The target is an ArsR family transcriptional regulator from a Deltaproteobacteria bacterium.

Target sequence: MHWDYWADLLKAMAHPIRLKILERLLEDDACVKDLWGCLDLPQAVVSQHLAILRNKGIVKCQREGNTVRYYVRDPKVREIIIMLKEEKDASV

Starting nanobody, numbered sequentially along the chain: QVQLVESGGGLVQVGGSLRLSCVVSGSDSSNYSMGWYRQAPGKRREMVADITPGGLTLYAGSVKGRFTISRDNAKKTSYLQMNNVKPEDTGVYYCRLILDIIYWGQGTQVTVSS

Structure prediction before any mutation:
């Protein structure tokens, strides 16, 4: 059973700023250059949290021409964030 | 080699409907997220819709309620149903696949005329 894997994954996600980064990357991966501006957070703060996500393989980057695109690679992370967004948007 | 081929683009009148298709080849797995992006002239490529392997969907606010993304894993195909189209929906629509890396299709033109 992969509970150690899931626990490490969830720990990496467990921060309001990291969840906002993940949400933003799902909505508009073209905003990568000014991600800190889009989130209204200091660059150093966003970079620190982004590094945590990258170190766990949750987020990756890929060169596309003259730009670098960050994206949520893990399909289970994408599903978790979508479920959380739906909870936020829906009445319970 | 993973390849994505879009089809179904063309001219559509305001308020009309159009269905785009994206066929994936070169992958043995369906464990990937599929998405549709669009780019108008002089603008950034923007997300339109995304669908996970589990069938969860995400839409840009500008298309929510009008567009529907779906997938047929047996045919390795993603569909974007575009209803009640508006002039701002004009652009090149790209299929995107997230697997080991991001894969992009070559794009299909959608032009909304009045």
């Amino acid at each position: 059973m992969h509970w150690d894997y899931w626990a490490d994954l969830l720990k990496a996600m467990a921060h309001p700023i990291r969840l906002k980064i993940l949400e933003r990357l799902l909505e508009d991966d073209a905003c990568v250059k000014d991600l800190w501006g889009c989130l209204d957070l200091p660059q150093a703060v966003v970079s620190q949290h982004l590094a945590i996500l990258r170190n766990k393989g949750i987020v990756k980057c890929q060169r596309e021409g003259n730009t670098v695109r960050y994206y949520v690679r893990d399909p289970k992370v994408r599903e978790i964030i979508i479920m959380l967004k739906e909870e936020k948007d829906a009445s319970v | 080699q993973v390849q994505l081929v879009e089809s179904g683009g063309g001219l559509v009148q305001v308020g009309g409907s159009l269905r785009l298709s994206c066929v994936v080849s070169g992958s043995d797995s369906s464990n990937y997220s599929m998405g549709w992006y669009r780019q108008a002239p002089g603008k950034r490529r923007e997300m339109v819709a995304d669908i996970t392997p589990g069938g969860l969907t995400l839409y840009a606010g500008s298309v929510k309620g009008r567009f529907t993304i779906s997938r047929d894993n047996a045919k390795k195909t993603s569909y974007l149903q575009m209803n009640n189209v508006k002039p701002e929906d004009t652009g090149v629509y790209y299929c995107r696949l997230i697997l080991d890396i991001i894969y992009w299709g070559q794009g299909t033109q959608v032009t909304v005329s009045s």

Every structure and binding outcome here is a computer prediction, not a measurement.

What happens with aspartate in place of Ser33, methionine in place of Pro53 and leucine in place of Asp100 in the starting nanobody, our first template? Ser33 (CDR1) hydrogen-bonds to target Arg78, Pro53 (CDR2) rests on target Pro75, and Asp100 (CDR3) grazes target Lys60, Tyr71 and Arg73.

Result: Predicted binding is sharply reduced. The mutant cannot be placed reliably on the target, and no single change can be blamed.

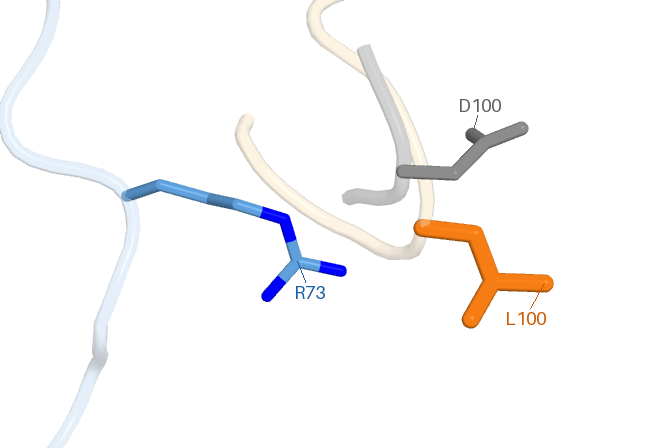
Leucine in place of Asp100 near target Arg73, with the old side chain gray, the new one orange and target residues blue. Here and below, any dashes link polar atoms that lie close in one sampled model; the description keeps to bonds found in a majority of the models.

How does arginine in place of Ser33 fare alone? The small serine sits directly against target Arg78.

Result: It badly underperforms in silico, with no dependable binding mode. A long, positive side chain probably crowds and repels Arg78.

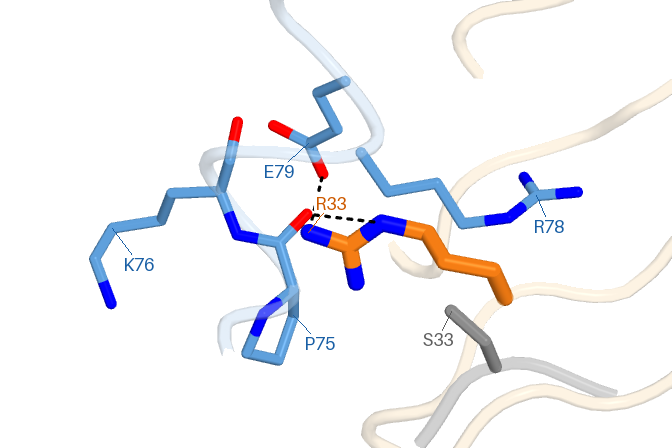
Arginine in place of Ser33, with target Pro75, Lys76, Arg78 and Glu79.

What about valine in place of Ile101? This CDR3 residue only brushes target Gln62 and Tyr71.

Result: Predicted binding is essentially unchanged, and the template stays. Valine makes the same faint contacts, so the lost carbon seems to matter little. A few polar contacts appear elsewhere without a clear benefit.

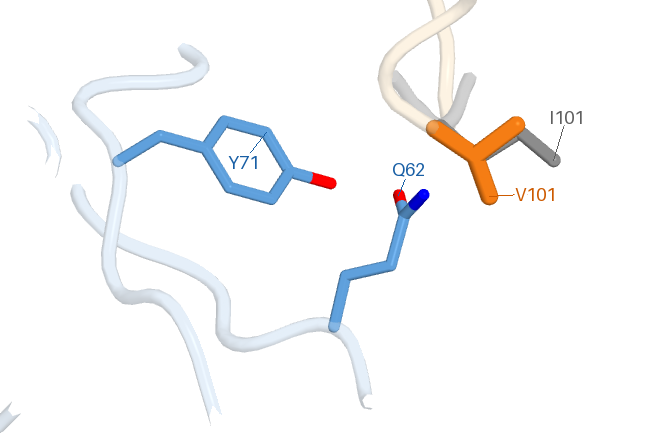
Valine in place of Ile101, with target Gln62 and Tyr71.

How does CDR2 take valine in place of Pro53 and tryptophan in place of Leu56? The proline meets target Pro75, while the leucine lies across target Glu79, Ile82 and Met83.

Result: The calculation disfavors the pair. Tryptophan keeps leucine's partners and reaches target Glu86, but valine leaves Pro75 and hardly contacts Glu79. Losing the proline's fit or rigidity may outweigh the added surface, though the tryptophan could also be at fault.

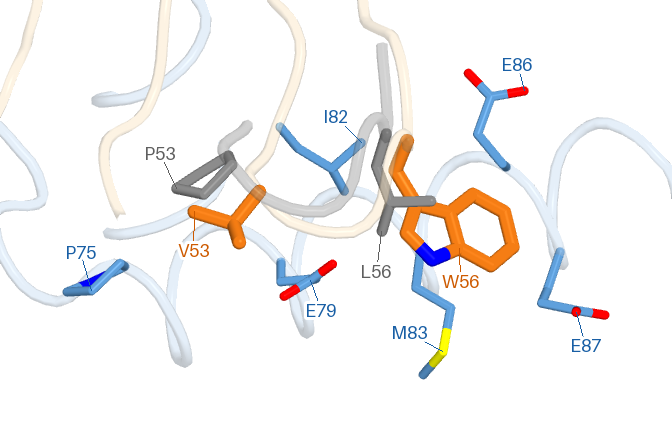
Tryptophan in place of Leu56 and valine in place of Pro53, with target Pro75, Glu79, Ile82, Met83, Glu86 and Glu87.

What follows from glycine in place of Ser33, leucine in place of Ile98 and alanine in place of Ile101? Ser33 bonds to target Arg78, Ile98 in CDR3 leans on target Tyr71, and Ile101 is peripheral.

Result: This mutant is expected to be a weaker binder, and its placement is uncertain. Glycine lacks the hydroxyl that met Arg78, and leucine branches differently from isoleucine, so either might loosen the fit.

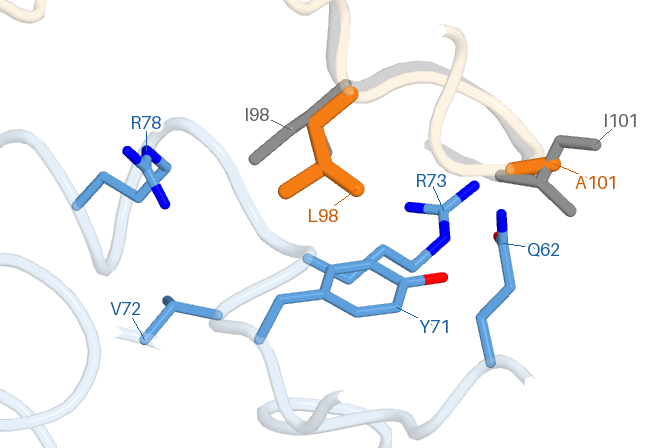
Leucine in place of Ile98 and alanine in place of Ile101, overlaid on the earlier pose, with target Gln62, Tyr71, Arg73 and Arg78.

What do lysine in place of Arg96 and asparagine in place of Ile98 do in CDR3? Arg96 lies near the like-charged target Arg78, and Ile98 covers target Tyr71.

Result: The pair is predicted to destabilize the complex, and no trustworthy pose emerges. Lysine keeps the positive charge, while asparagine plausibly gives up useful hydrophobic contact with the aromatic ring.

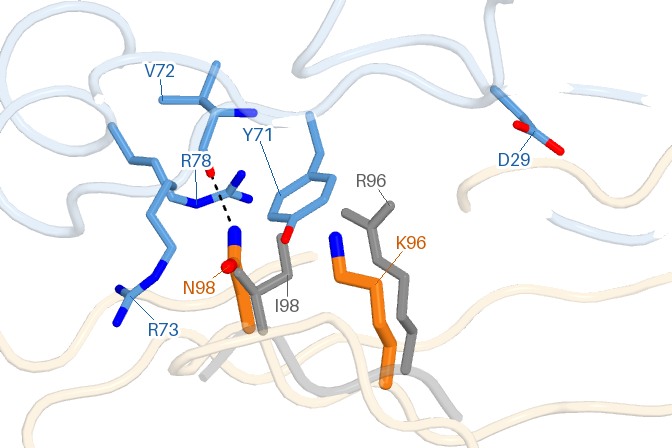
Asparagine in place of Ile98 and lysine in place of Arg96, with target Asp29, Tyr71, Arg73 and Arg78.

How about glycine in place of Ser33, tyrosine in place of Leu99 and histidine in place of Asp100? Ser33 engages target Arg78, while the two CDR3 residues lie loosely near target Arg73.

Result: The calculation strongly disfavors this mutant and settles on no convincing arrangement. The missing hydroxyl, the added rings or the lost negative charge could each contribute.

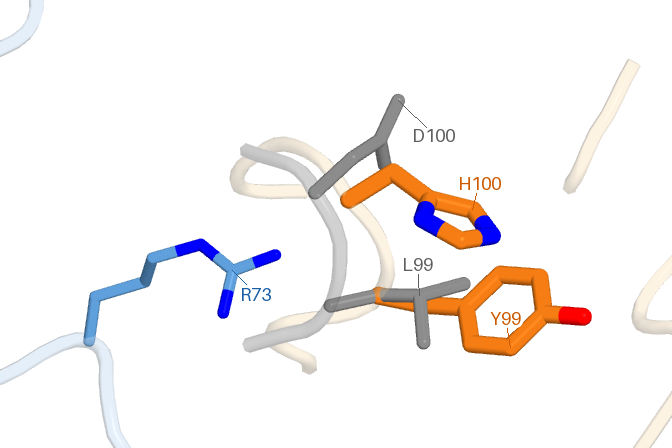
Histidine in place of Asp100 and tyrosine in place of Leu99, overlaid on the earlier pose, with target Arg73.

What is the effect of glutamine in place of Asp50? This CDR2 aspartate forms a salt bridge with target Arg78.

Result: The mutant outperforms in silico and becomes the template. Gln50 hydrogen-bonds to both Arg78 and the backbone of target Leu26, and binder Thr52 now also rests against Arg78. The longer, neutral amide can donate as well as accept hydrogen bonds, and linking two parts of the target appears to be worth more than the charge pair.

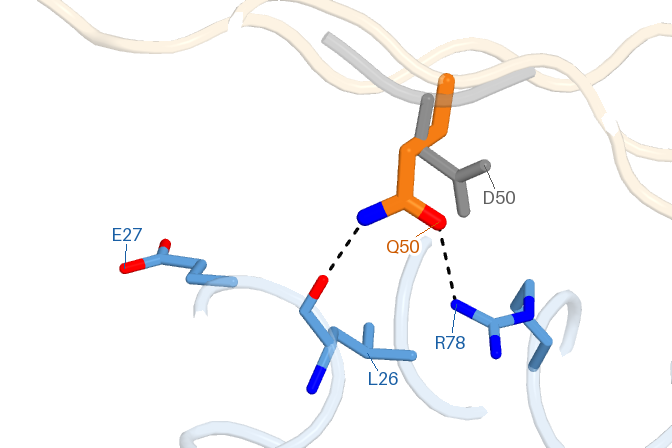
Glutamine in place of Asp50, with target Leu26, Glu27 and Arg78.

What comes of alanine in place of both Gly54 and Ile102? Gly54 in CDR2 bonds through its backbone to target Glu79. Ile102 in CDR3 does likewise with target Gln62, while its side chain touches Gln62 and Tyr71.

Result: Predicted binding is reduced. Both backbone bonds survive, but the side-chain contacts at 102 vanish. Alanine may be too short to reach Tyr71, although a cost at 54 cannot be excluded.

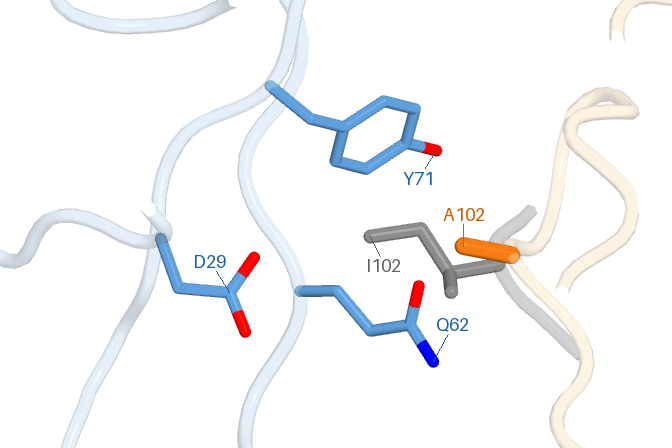
Alanine in place of Ile102, with target Asp29, Gln62 and Tyr71.

How do aspartate in place of Leu56 and phenylalanine in place of Leu58 compare with the template? Both CDR2 leucines touch target Ile82, with Leu56 also meeting target Glu79, and Leu58 target Leu26 and Lys85.

Result: A much weaker binder is expected, with no reliable pose. Aspartate would bring negative charge beside Glu79 and a hydrophobic patch, a likely mismatch, and phenylalanine might be too bulky.

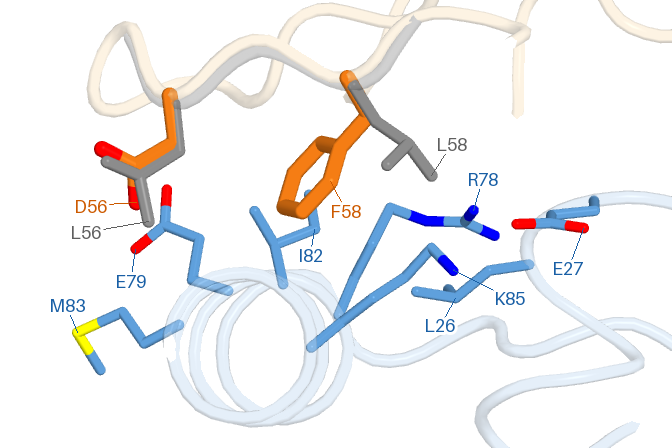
Phenylalanine in place of Leu58 and aspartate in place of Leu56, overlaid on the earlier pose, with target Leu26, Glu79, Ile82 and Lys85.

And serine in place of Leu58 alone? The leucine spans target Leu26, Ile82 and Lys85.

Result: The change is predicted to destabilize the complex. Serine keeps only Ile82, and polar contacts from binder Arg44 and Asp100 also disappear. This patch seems to need a hydrophobic side chain with leucine's reach.

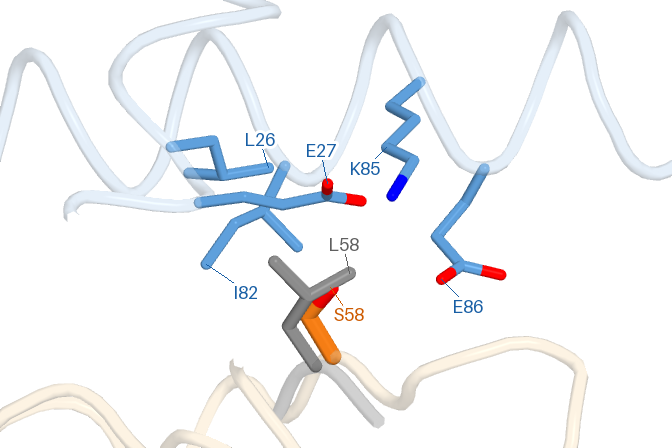
Serine in place of Leu58, with target Leu26, Ile82 and Lys85.

What happens with threonine in place of Ser33 and valine in place of Leu56? In this template, Ser33 only skims target Pro75 and Arg78, while Leu56 sits on target Glu79 and Ile82.

Result: Predicted binding is improved, and both changes carry forward. Thr33 presses against Arg78, and Val56 retains both of leucine's partners. Threonine's extra methyl may fill a small gap, but the two contributions cannot be separated.

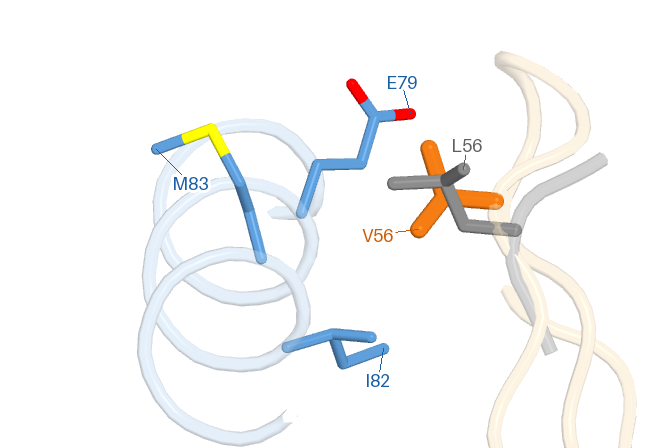
Valine in place of Leu56, with target Glu79, Ile82 and Met83.

What about aspartate in place of Gly54 and glycine in place of Ile102? Gly54 bonds to target Glu79, while Ile102 contacts target Asp29, Gln62 and Tyr71.

Result: This mutant underperforms by a wide margin in silico, and its position is unresolved. Aspartate would probably repel Glu79, and glycine leaves no side chain for Tyr71.

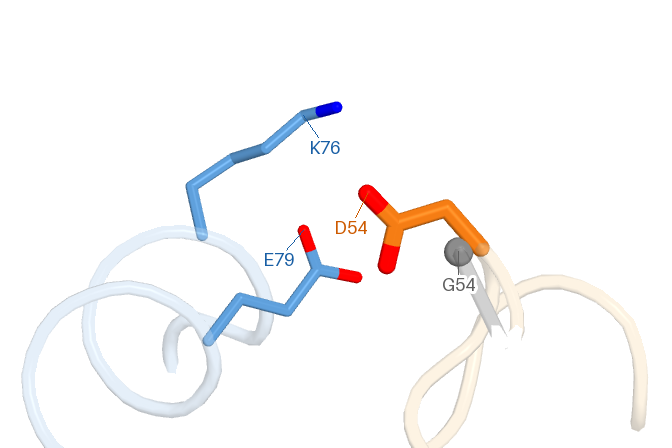
Aspartate in place of Gly54, overlaid on the earlier pose, with target Lys76 and Glu79.

How does asparagine in place of Leu99 fare? The leucine makes only glancing contact with target Arg73.

Result: The calculation shows no real preference, so the template is kept. Asn99 sits loosely by target Tyr71 and Arg73, suggesting that neither side chain does much here. New salt bridges from binder Arg44 and Asp100 bring no clear gain.

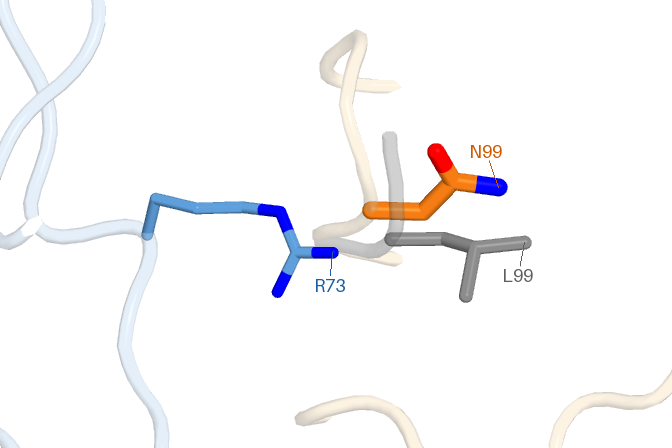
Asparagine in place of Leu99, with target Arg73.

What if the starting residues return, with serine in place of Thr33 and aspartate in place of Gln50? Both current residues engage target Arg78, and Gln50 also bonds to the backbone of target Leu26.

Result: The reversal is disfavored by the calculation. The salt bridge returns, but the Leu26 bond is gone, and binder Ser33 and Thr52 no longer fit closely against Arg78. This again suggests that surrounding the arginine matters more than pairing its charge.

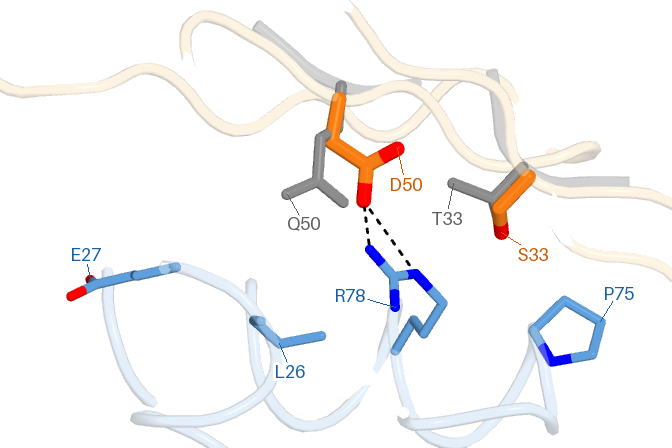
Aspartate in place of Gln50 and serine in place of Thr33, with target Leu26, Pro75 and Arg78.

How does CDR3 respond to asparagine in place of Leu99, proline in place of Ile101 and threonine in place of Ile102? The first two are marginal contacts, while Ile102 touches target Asp29, Gln62 and Tyr71.

Result: The trio is predicted to stabilize the complex, giving a new template. Asn99 now hydrogen-bonds to target Arg73 and, through its backbone, to Tyr71. Thr102 retains only Tyr71, which Pro101 grazes. Binder Asp100 gains a salt bridge with target Lys60, and Ile98 reaches target Arg78. Since asparagine alone made no difference, its new neighbors may shape the loop so that these contacts form.

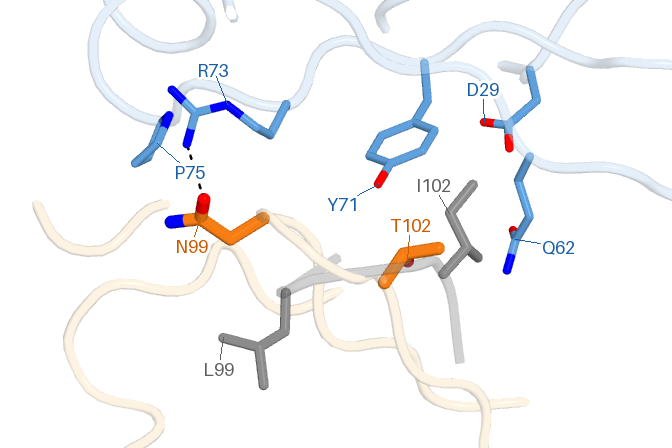
Threonine in place of Ile102 and asparagine in place of Leu99, with target Asp29, Gln62, Tyr71 and Arg73.

What results from methionine in place of Pro53, arginine in place of Val56 and histidine in place of Arg96? Pro53 meets target Pro75, Val56 meets target Glu79 and Ile82, and Arg96 now forms a salt bridge with target Asp29.

Result: Predicted binding is greatly reduced. Arg56 forms salt bridges with target Glu79 and Glu86, but Met53 abandons Pro75, His96 finds no lasting partner, and binder Asn99 loses its bond to target Arg73. These losses may outweigh the new charge pairs.

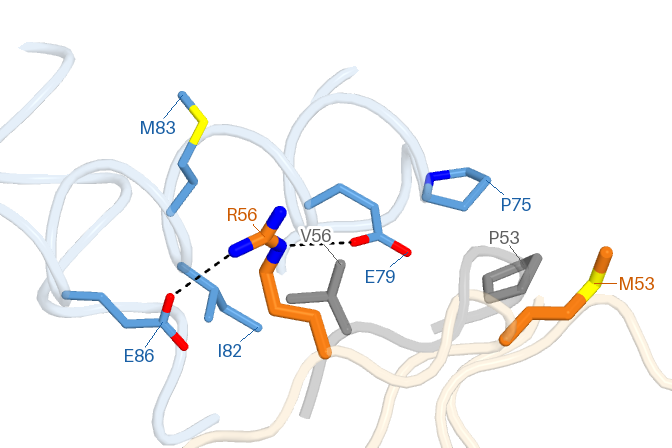
Arginine in place of Val56 and methionine in place of Pro53, with target Pro75, Glu79, Ile82 and Glu86.

The best design overall carries Thr33, Gln50, Val56, Asn99, Pro101 and Thr102. It is expected to be a much stronger binder than the starting nanobody, and its interface is modelled with confidence.

Final sequence: QVQLVESGGGLVQVGGSLRLSCVVSGSDSSNYTMGWYRQAPGKRREMVAQITPGGVTLYAGSVKGRFTISRDNAKKTSYLQMNNVKPEDTGVYYCRLINDPTYWGQGTQVTVSS

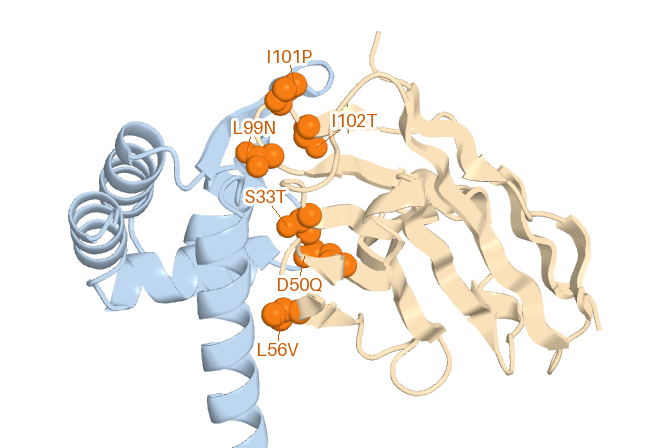
The final complex, with the target pale blue, the binder pale orange and the changed side chains as orange spheres.

What, then, do the predictions favor against this target? Around target Arg78, they favor a compact threonine at binder position 33 and a glutamine at 50 that also reaches the Leu26 backbone. Along the target helix from Pro75 to Ile82, they favor keeping binder Thr52, Pro53 and Gly54, with modest aliphatic side chains at 56 and 58.

On the target's strand, the favored CDR3 covers Tyr71 with Ile98 and Thr102. Its Arg96, Asn99 and Asp100 pair with target Asp29, Arg73 and Lys60, respectively, in a loop that Pro101 may help to shape.

The clearest things to avoid are arginine at 33 and a small polar residue at 58. Acidic residues near target Glu79, replacing Pro53 and trimming 102 to alanine or glycine also look unfavorable, though each was tried only alongside other changes. Extra salt bridges do not by themselves ensure better predicted binding.